Student: What are the target and the starting design, and how do they fit together?
Target, a single-stranded DNA-binding protein from Lawsonella: MTIPRIAGIFRLTRDPELRFTQSGKTVATLGLAASDSRKDESGNRQKLSTLFIEANLWGTPAEIVNNSCSKGDELYVAGTPYTEQWQDKNGNNRSTIKLHAYAVKPIQKPQDNNQQNNDVWGSQPSQDFGSIDQPPF
Starting minibinder: GGSSKLKSKKEKELEEKIEKFQKKANKFLDKAEKNYKKKNGKLSREAIEKKFEKAADKTFKPFEKEFAKLMEALDKLLQ

Structure prediction before any mutation:
């Protein structure tokens, strides 16, 4: 295989945008971000690096993501990258890397949006050394 | 005319194949999540990420060439 896959957990940088093709199929455009991070000495998460990439997703999966996901939500995404090229308004050649997504799975917690105590992630310590080598995968 | 109608029919056929592939791939992710929940009772973000990465390596790698061919065919048709 000459073009590698991109896959992992991403966060939506904006609400999904849905459009229709001439044939009536749906396409969602997803603004995605992924970050490496680590905890500092105070226990706060610090970002090390960030990837921003735009993905397209077709059909019923696109409709589901558009109806169930909003800015800030997390998704598992897998797809094949490609380079999109164009000329800008000044005539300069421009390019960006985009993603043809073939698999998207929202990662949601079952919590009510009206609850004020919804931050479970930041209070859990990483103290279980045995769980790093979990055999169940 | 006729060439415009033929192009739209081919576009629709390719789009349907792409959608079917994406549905199949997402079903594998749903199955992986259900199996993990059944075994462990709870999902952690880390466990979900590792499980999906393993599924991608085993399940999706053989289909990546098929998906790439479908997208290439669609790109050529839409030129």

Tutor: Every structure and binding verdict here is a prediction from a modeled interface, not a measurement. Three binder helices lie against the target's strands and loops. Binder F21, F60 and F67 surround target Y102, while binder L29 and F52 rest on target Y76 and K105. Salt bridges reach target R5, K25, E74 and K105. This design is our first reference, and every replacement is in the binder.

Student: How would you tag the L29W+M71Y variant: better, worse or tie?

Tutor: Predicted worse. L29 lies against target Y76 and K105, and M71 against target H100. Both become bulkier, which may crowd the interface, but the variant has no reliable placement to inspect.

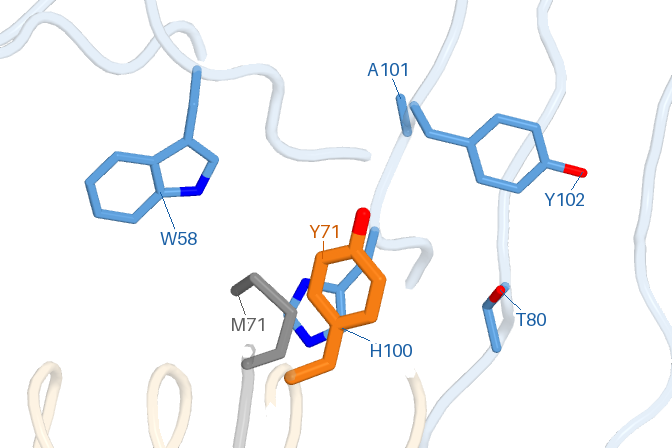
M71Y near target W58, H100 and Y102, with the old side chain gray, the new one orange and target residues blue. Dashes in these pictures mark polar contacts in a single prediction; the text goes by what most predictions agree on, which may be fewer bonds.

Student: Is E33D+N40G expected to enhance or reduce affinity?

Tutor: Expected to do neither. The shorter D33 keeps the salt bridge to target K105, and loop position 40 has no lasting target contact either way. The reference stays.

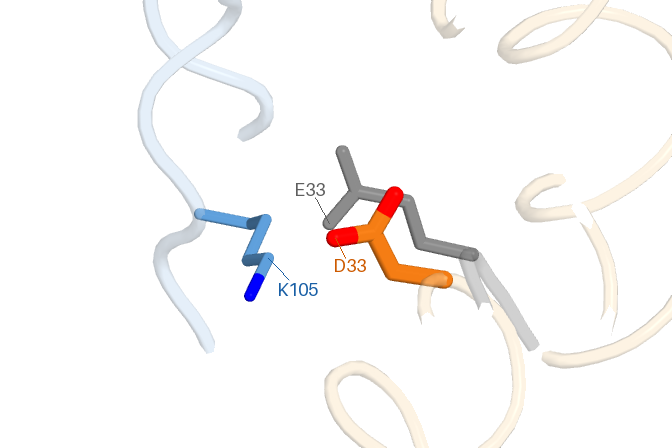
E33D beside target K105.

Student: Briefly, L29A+R45H and binding?

Tutor: Predicted to impair it. Alanine removes most of the side chain covering target Y76 and K105, and histidine, usually neutral, is a poor substitute in R45's salt bridge with target E74. Either could matter, as the new pose is uncertain.

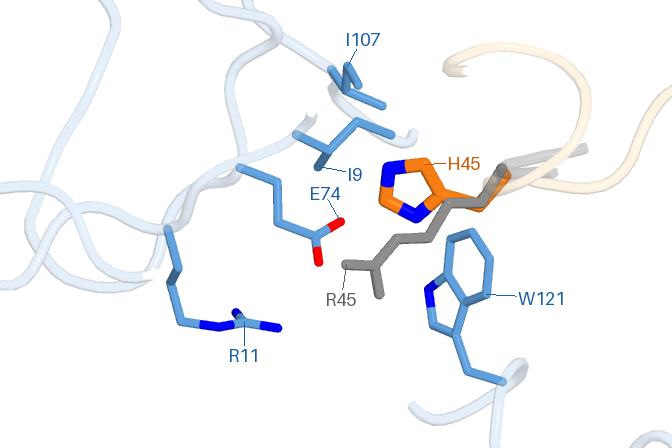
R45H superposed on the reference pose, near target R11, E74 and W121.

Student: Evaluate D57Q+E64M: better binder, worse binder or equivalent?

Tutor: Computed to be about equivalent, so the reference stands. Both salt bridges to target R5 go, as does E64's hydrogen bond to target Y102. In a shifted pose, Q57 and M64 still lean on R5, and M64 on Y102, so packing may compensate.

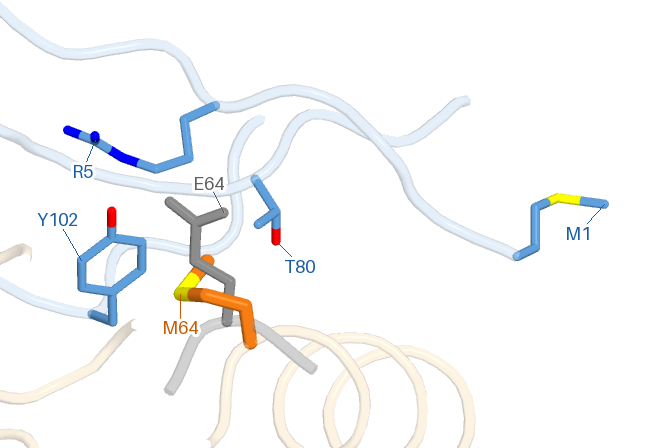
E64M near target R5 and Y102.

Student: Which tag does E11P+L29Y get?

Tutor: Worse, by prediction. E11 only grazes target T21 and Q22, but proline can disrupt a helix, and tyrosine may be too large for leucine's place against target Y76. With no dependable pose, both remain guesses.

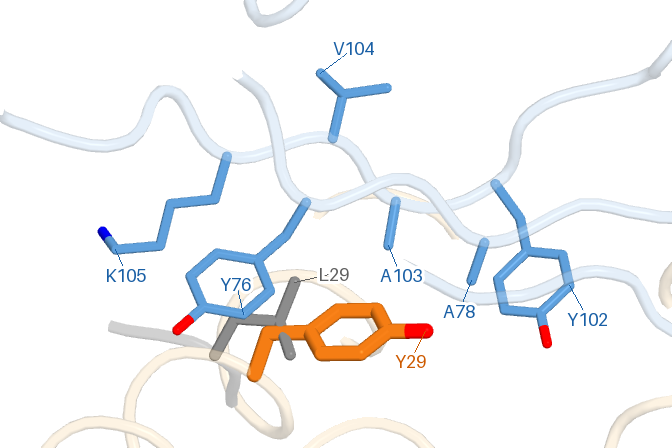
L29Y near target Y76, A103 and K105.

Student: Should G41Y+R45K enhance or reduce affinity?

Tutor: It is expected to enhance it, and becomes the reference. K45 keeps the salt bridge to target E74, without arginine's contact with target W121 or its closeness to the positive target R11. Less repulsion is a plausible gain. Y41 has no persistent target contact, though its share cannot be separated.

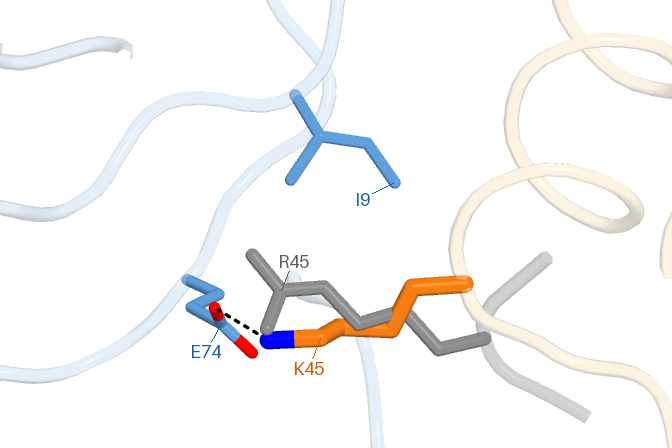
R45K near target I9 and E74, with the old binder superposed on the new pose.

Student: What does L29N+K61Y do to binding?

Tutor: Impairs it greatly in the model, leaving no trustworthy pose. K61 has no regular target contact, whereas L29 sits against target Y76, A103 and K105. Polar asparagine probably suits that spot badly.

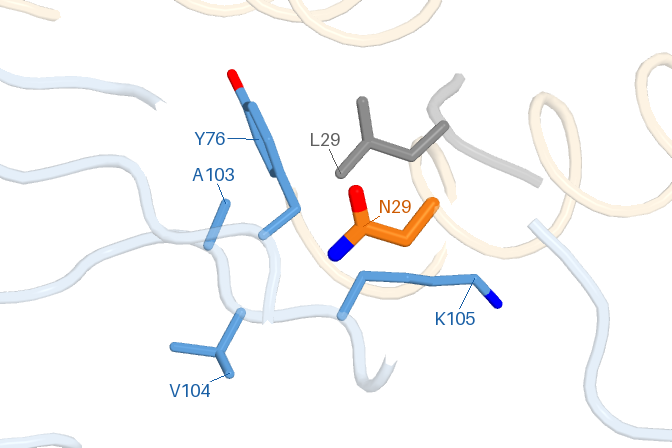
L29N near target Y76, A103 and K105.

Student: Is F52N+F60E a better, worse or equivalent binder?

Tutor: A far worse one, as predicted. F52 covers target Y76, K105 and I107, and F60 covers target Y102 and A103. Trading both rings for polar groups likely strips away hydrophobic packing, though the variant's placement is unresolved.

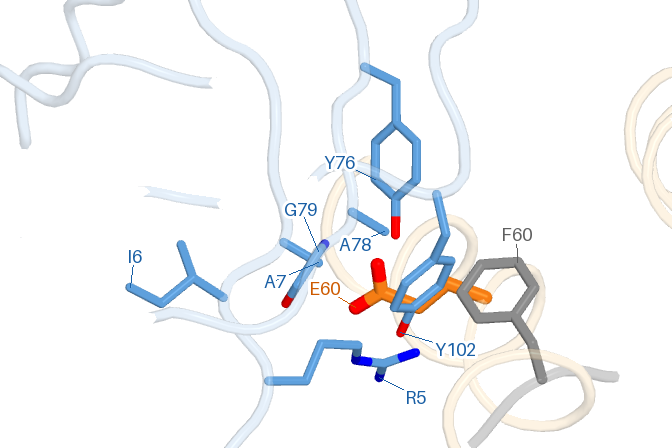
F60E superposed on the reference pose, near target R5, Y76 and Y102.

Student: Your tag for L29I+E49M?

Tutor: Predicted far worse. Isoleucine matches leucine's size but branches nearer the backbone, which may spoil the fit against target Y76. E49, lying on target G8, I9 and Y76, also loses its charge. No reliable pose emerges to tell these apart.

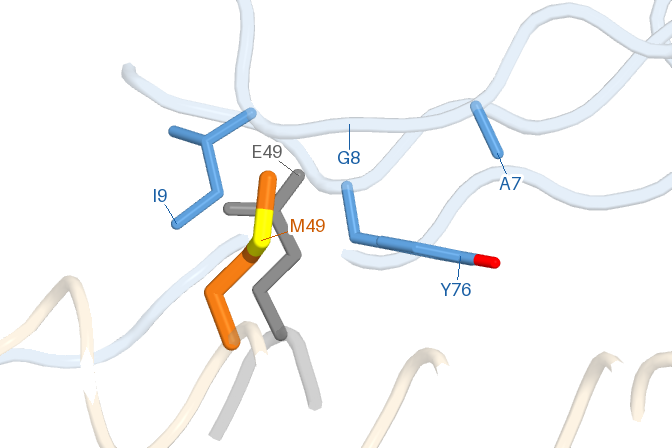
E49M near target G8, I9 and Y76.

Student: Is E19Q+F52W likely to raise or lower affinity?

Tutor: Expected to lower it. In this reference E19 only brushes target G59 and T60. Tryptophan may overfill F52's space among target Y76, K105 and I107, but the pose is too uncertain to confirm that.

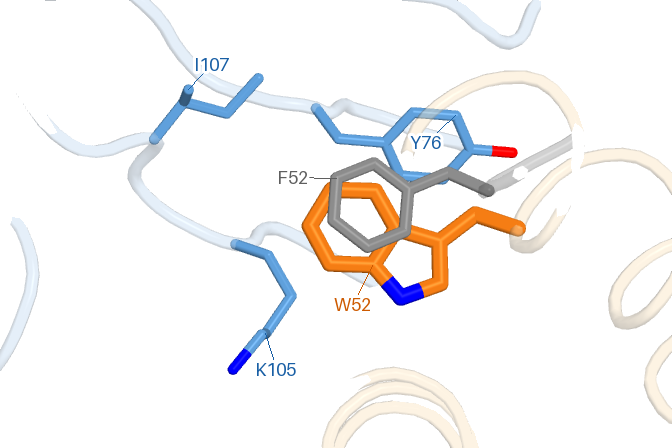
F52W near target Y76, K105 and I107.

Student: In brief, E49R+F67W and binding?

Tutor: Predicted to improve it greatly, making this the reference. W67 keeps phenylalanine's contacts with target H100, A101 and Y102, and adds packing and a hydrogen bond to target T80; its larger ring has an NH that phenylalanine lacks. R49 stays on target I9 and Y76 but leaves G8. The pose shifts, bringing binder F60 onto target R5 and T80, and binder L74 onto target H100. W67 offers the clearer explanation, but neither replacement is tested alone.

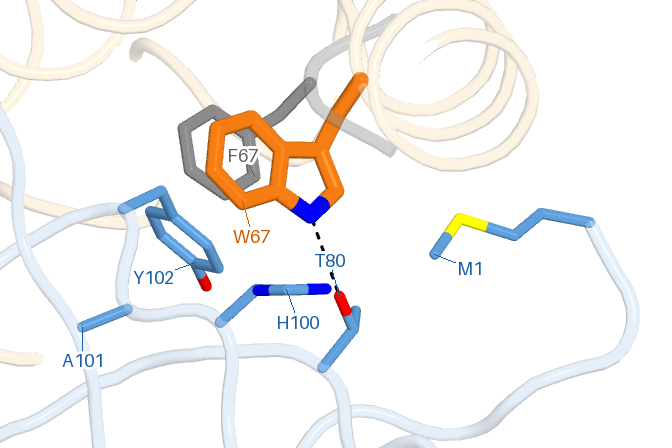
F67W near target T80, H100, A101 and Y102.

Student: How do you evaluate L43I+A68K?

Tutor: A far worse binder in the prediction. Little A68 nestles against target M1, while the long, charged K68 only skims M1 and T2. Position 43 has no stable target contact either way. Binder L29, R49 and F52 also lose some packing, suggesting a wider disturbance.

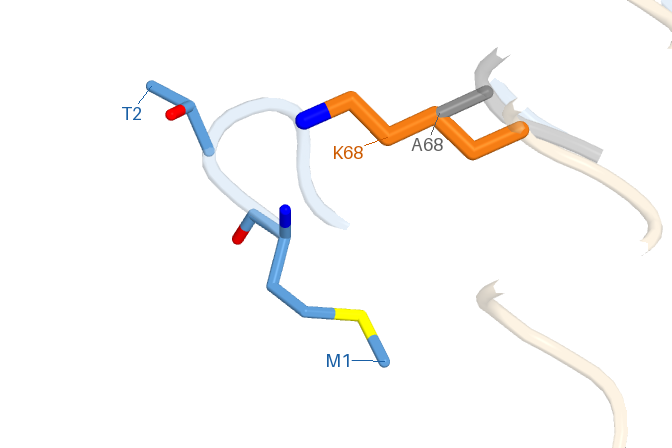
A68K beside target M1 and T2.

Student: Better, worse or tie for L43I+D57M?

Tutor: Predicted far worse. M57 gives up the salt bridge to target R5, and I43 just grazes target I107 and Q108. The pose moves, and binder A25, K45 and R49 lose packing. Since D57Q+E64M removed that bridge at no clear cost, the shared L43I is also suspect, perhaps through the loop's shape.

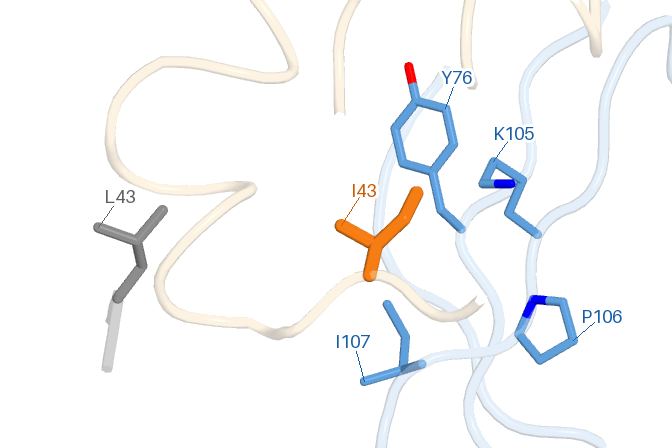
L43I near target K105, P106 and I107, with the old binder superposed on the new pose.

Student: Would E33D+F52M enhance or reduce affinity?

Tutor: Expected to reduce it sharply. D33 still pairs with target K105, and M52 touches the same residues as F52. However, binder R49 leaves target Y76, and binder E53 loses its salt bridge to target R5. E33D appeared in an earlier tie, so I suspect flexible methionine supports this patch less well than a flat ring.

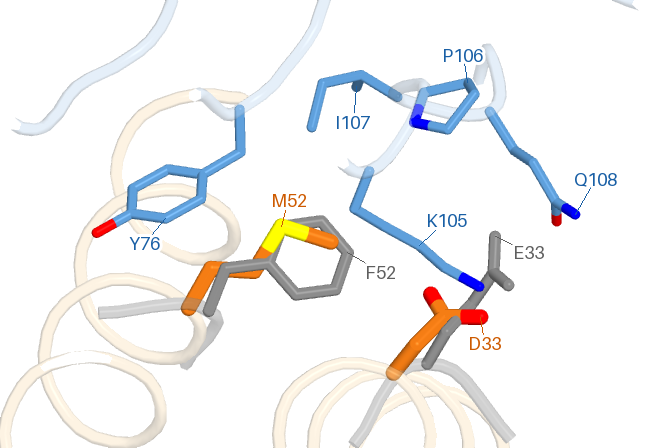
F52M and E33D near target Y76, K105 and I107.

Student: And E16D+F60Y, for binding?

Tutor: No clear effect is predicted, so the reference holds. D16 gains a salt bridge to target K25, which E16 hardly reaches. Y60 keeps a ring against target R5, T80 and Y102 but leaves M1. Small gains and losses may cancel.

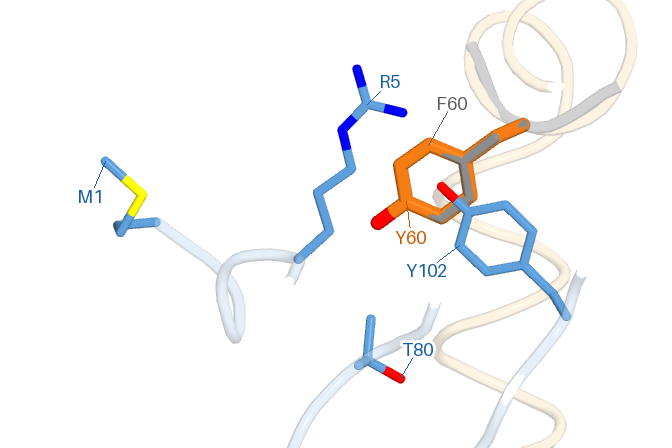
F60Y near target M1, R5, T80 and Y102.

Student: Does E33D+E53D make a better, worse or equivalent binder?

Tutor: Computed to be far worse. Both acids get shorter, and both salt bridges go: position 33's to target K105 and position 53's to target R5. D53 hydrogen-bonds to target Y76 instead. D33 keeps its bridge in other variants, so lost reach at 53 may be what unsettles things.

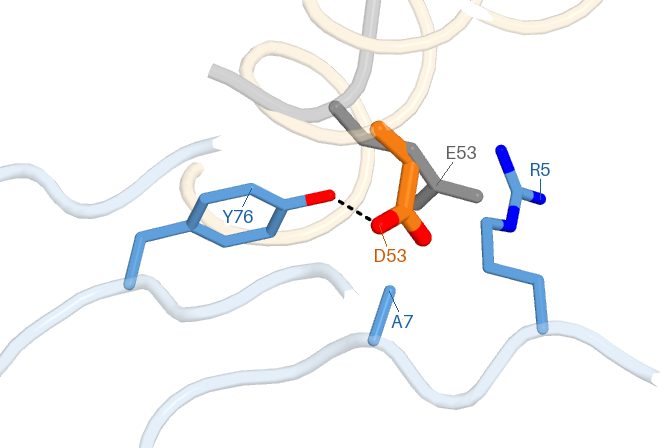
E53D near target R5 and Y76.

Student: How is A56Y+F60Y tagged?

Tutor: Far worse, by prediction. A56 tucks against target Y76, whereas Y56 reaches target Y102 and hydrogen-bonds to target R5. Y60 loses target M1 and T80. F60Y featured in a tie, so crowding from the new ring at 56 seems likelier, despite its added contacts.

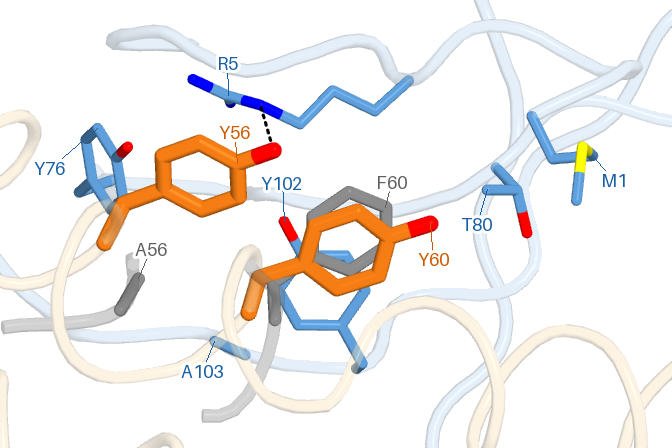
F60Y and A56Y near target R5, Y76, T80 and Y102.

Student: Is I48L+F60V expected to be enhancing or reducing?

Tutor: Expected to be strongly reducing. V60 touches target Y76 and Y102 but no longer M1, R5 or T80, so it is probably too small. L48 loses a faint contact with target I107, and binder R49 takes over K45's salt bridge to target E74.

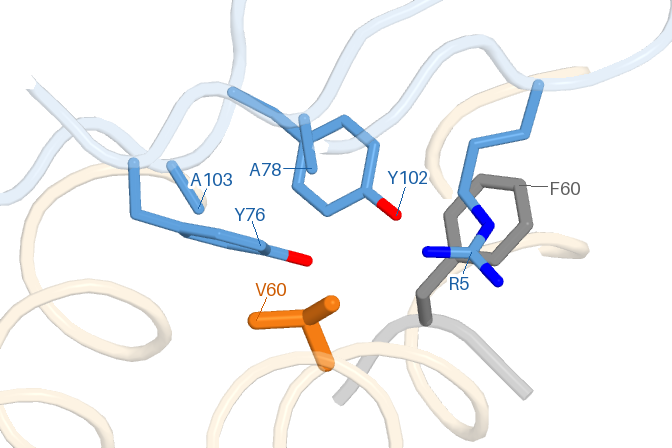
F60V near target R5, Y76 and Y102, with the old binder superposed on the new pose.

Student: Briefly, L29V+K37R and binding?

Tutor: Predicted to impair it greatly. The shorter V29 keeps target K105 but loses Y76 and A103. R37 still hydrogen-bonds to target Q108, now at its backbone, so the lost packing is the more plausible cause.

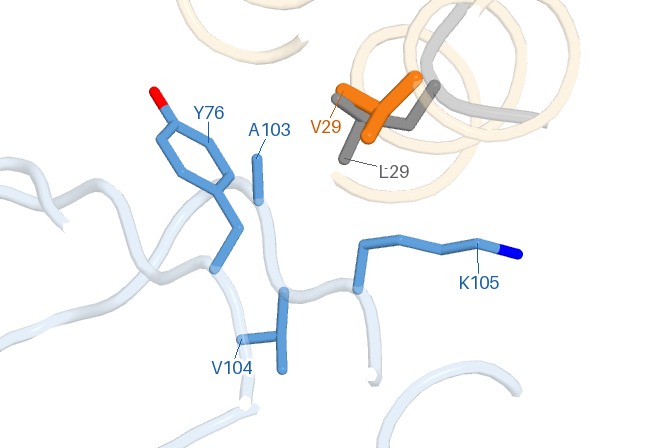
L29V near target Y76, A103 and K105.

Student: Which design is best overall?

Tutor: The one carrying G41Y+R45K+E49R+F67W, predicted to bind far better than the start, with a confidently modeled interface.
Its sequence: GGSSKLKSKKEKELEEKIEKFQKKANKFLDKAEKNYKKKNYKLSKEAIRKKFEKAADKTFKPFEKEWAKLMEALDKLLQ

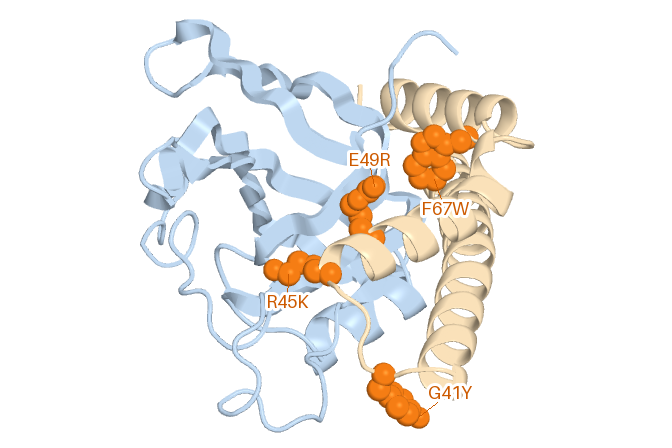
The final complex, with the target pale blue, the binder pale orange and side chains differing from the start as orange spheres.

Student: What does this target want from a binder?

Tutor: The predictions favor well-fitted hydrophobic packing around target Y76 and Y102. On the binder, that means leucine at 29, phenylalanine at 52, an aromatic ring at 60, and tryptophan at 67 reaching target T80. Every variant altering 29 or 52 fares worse, though replacements always come in pairs, so individual credit is inferred.

Around that core, they favor lysine at 45 for target E74, arginine at 49 over target I9 and Y76, glutamate at 53 for target R5, and acids at 30 and 33 for target K105. Binder E15, E19, Q22 and N26 supply hydrogen bonds along the first helix, although most go untested.

They disfavor bulk at 56 or 68, a small or charged residue at 60, and possibly isoleucine at 43. Even a replacement that looks conservative, or adds a hydrogen bond, can accompany weaker predicted binding when the surrounding fit suffers.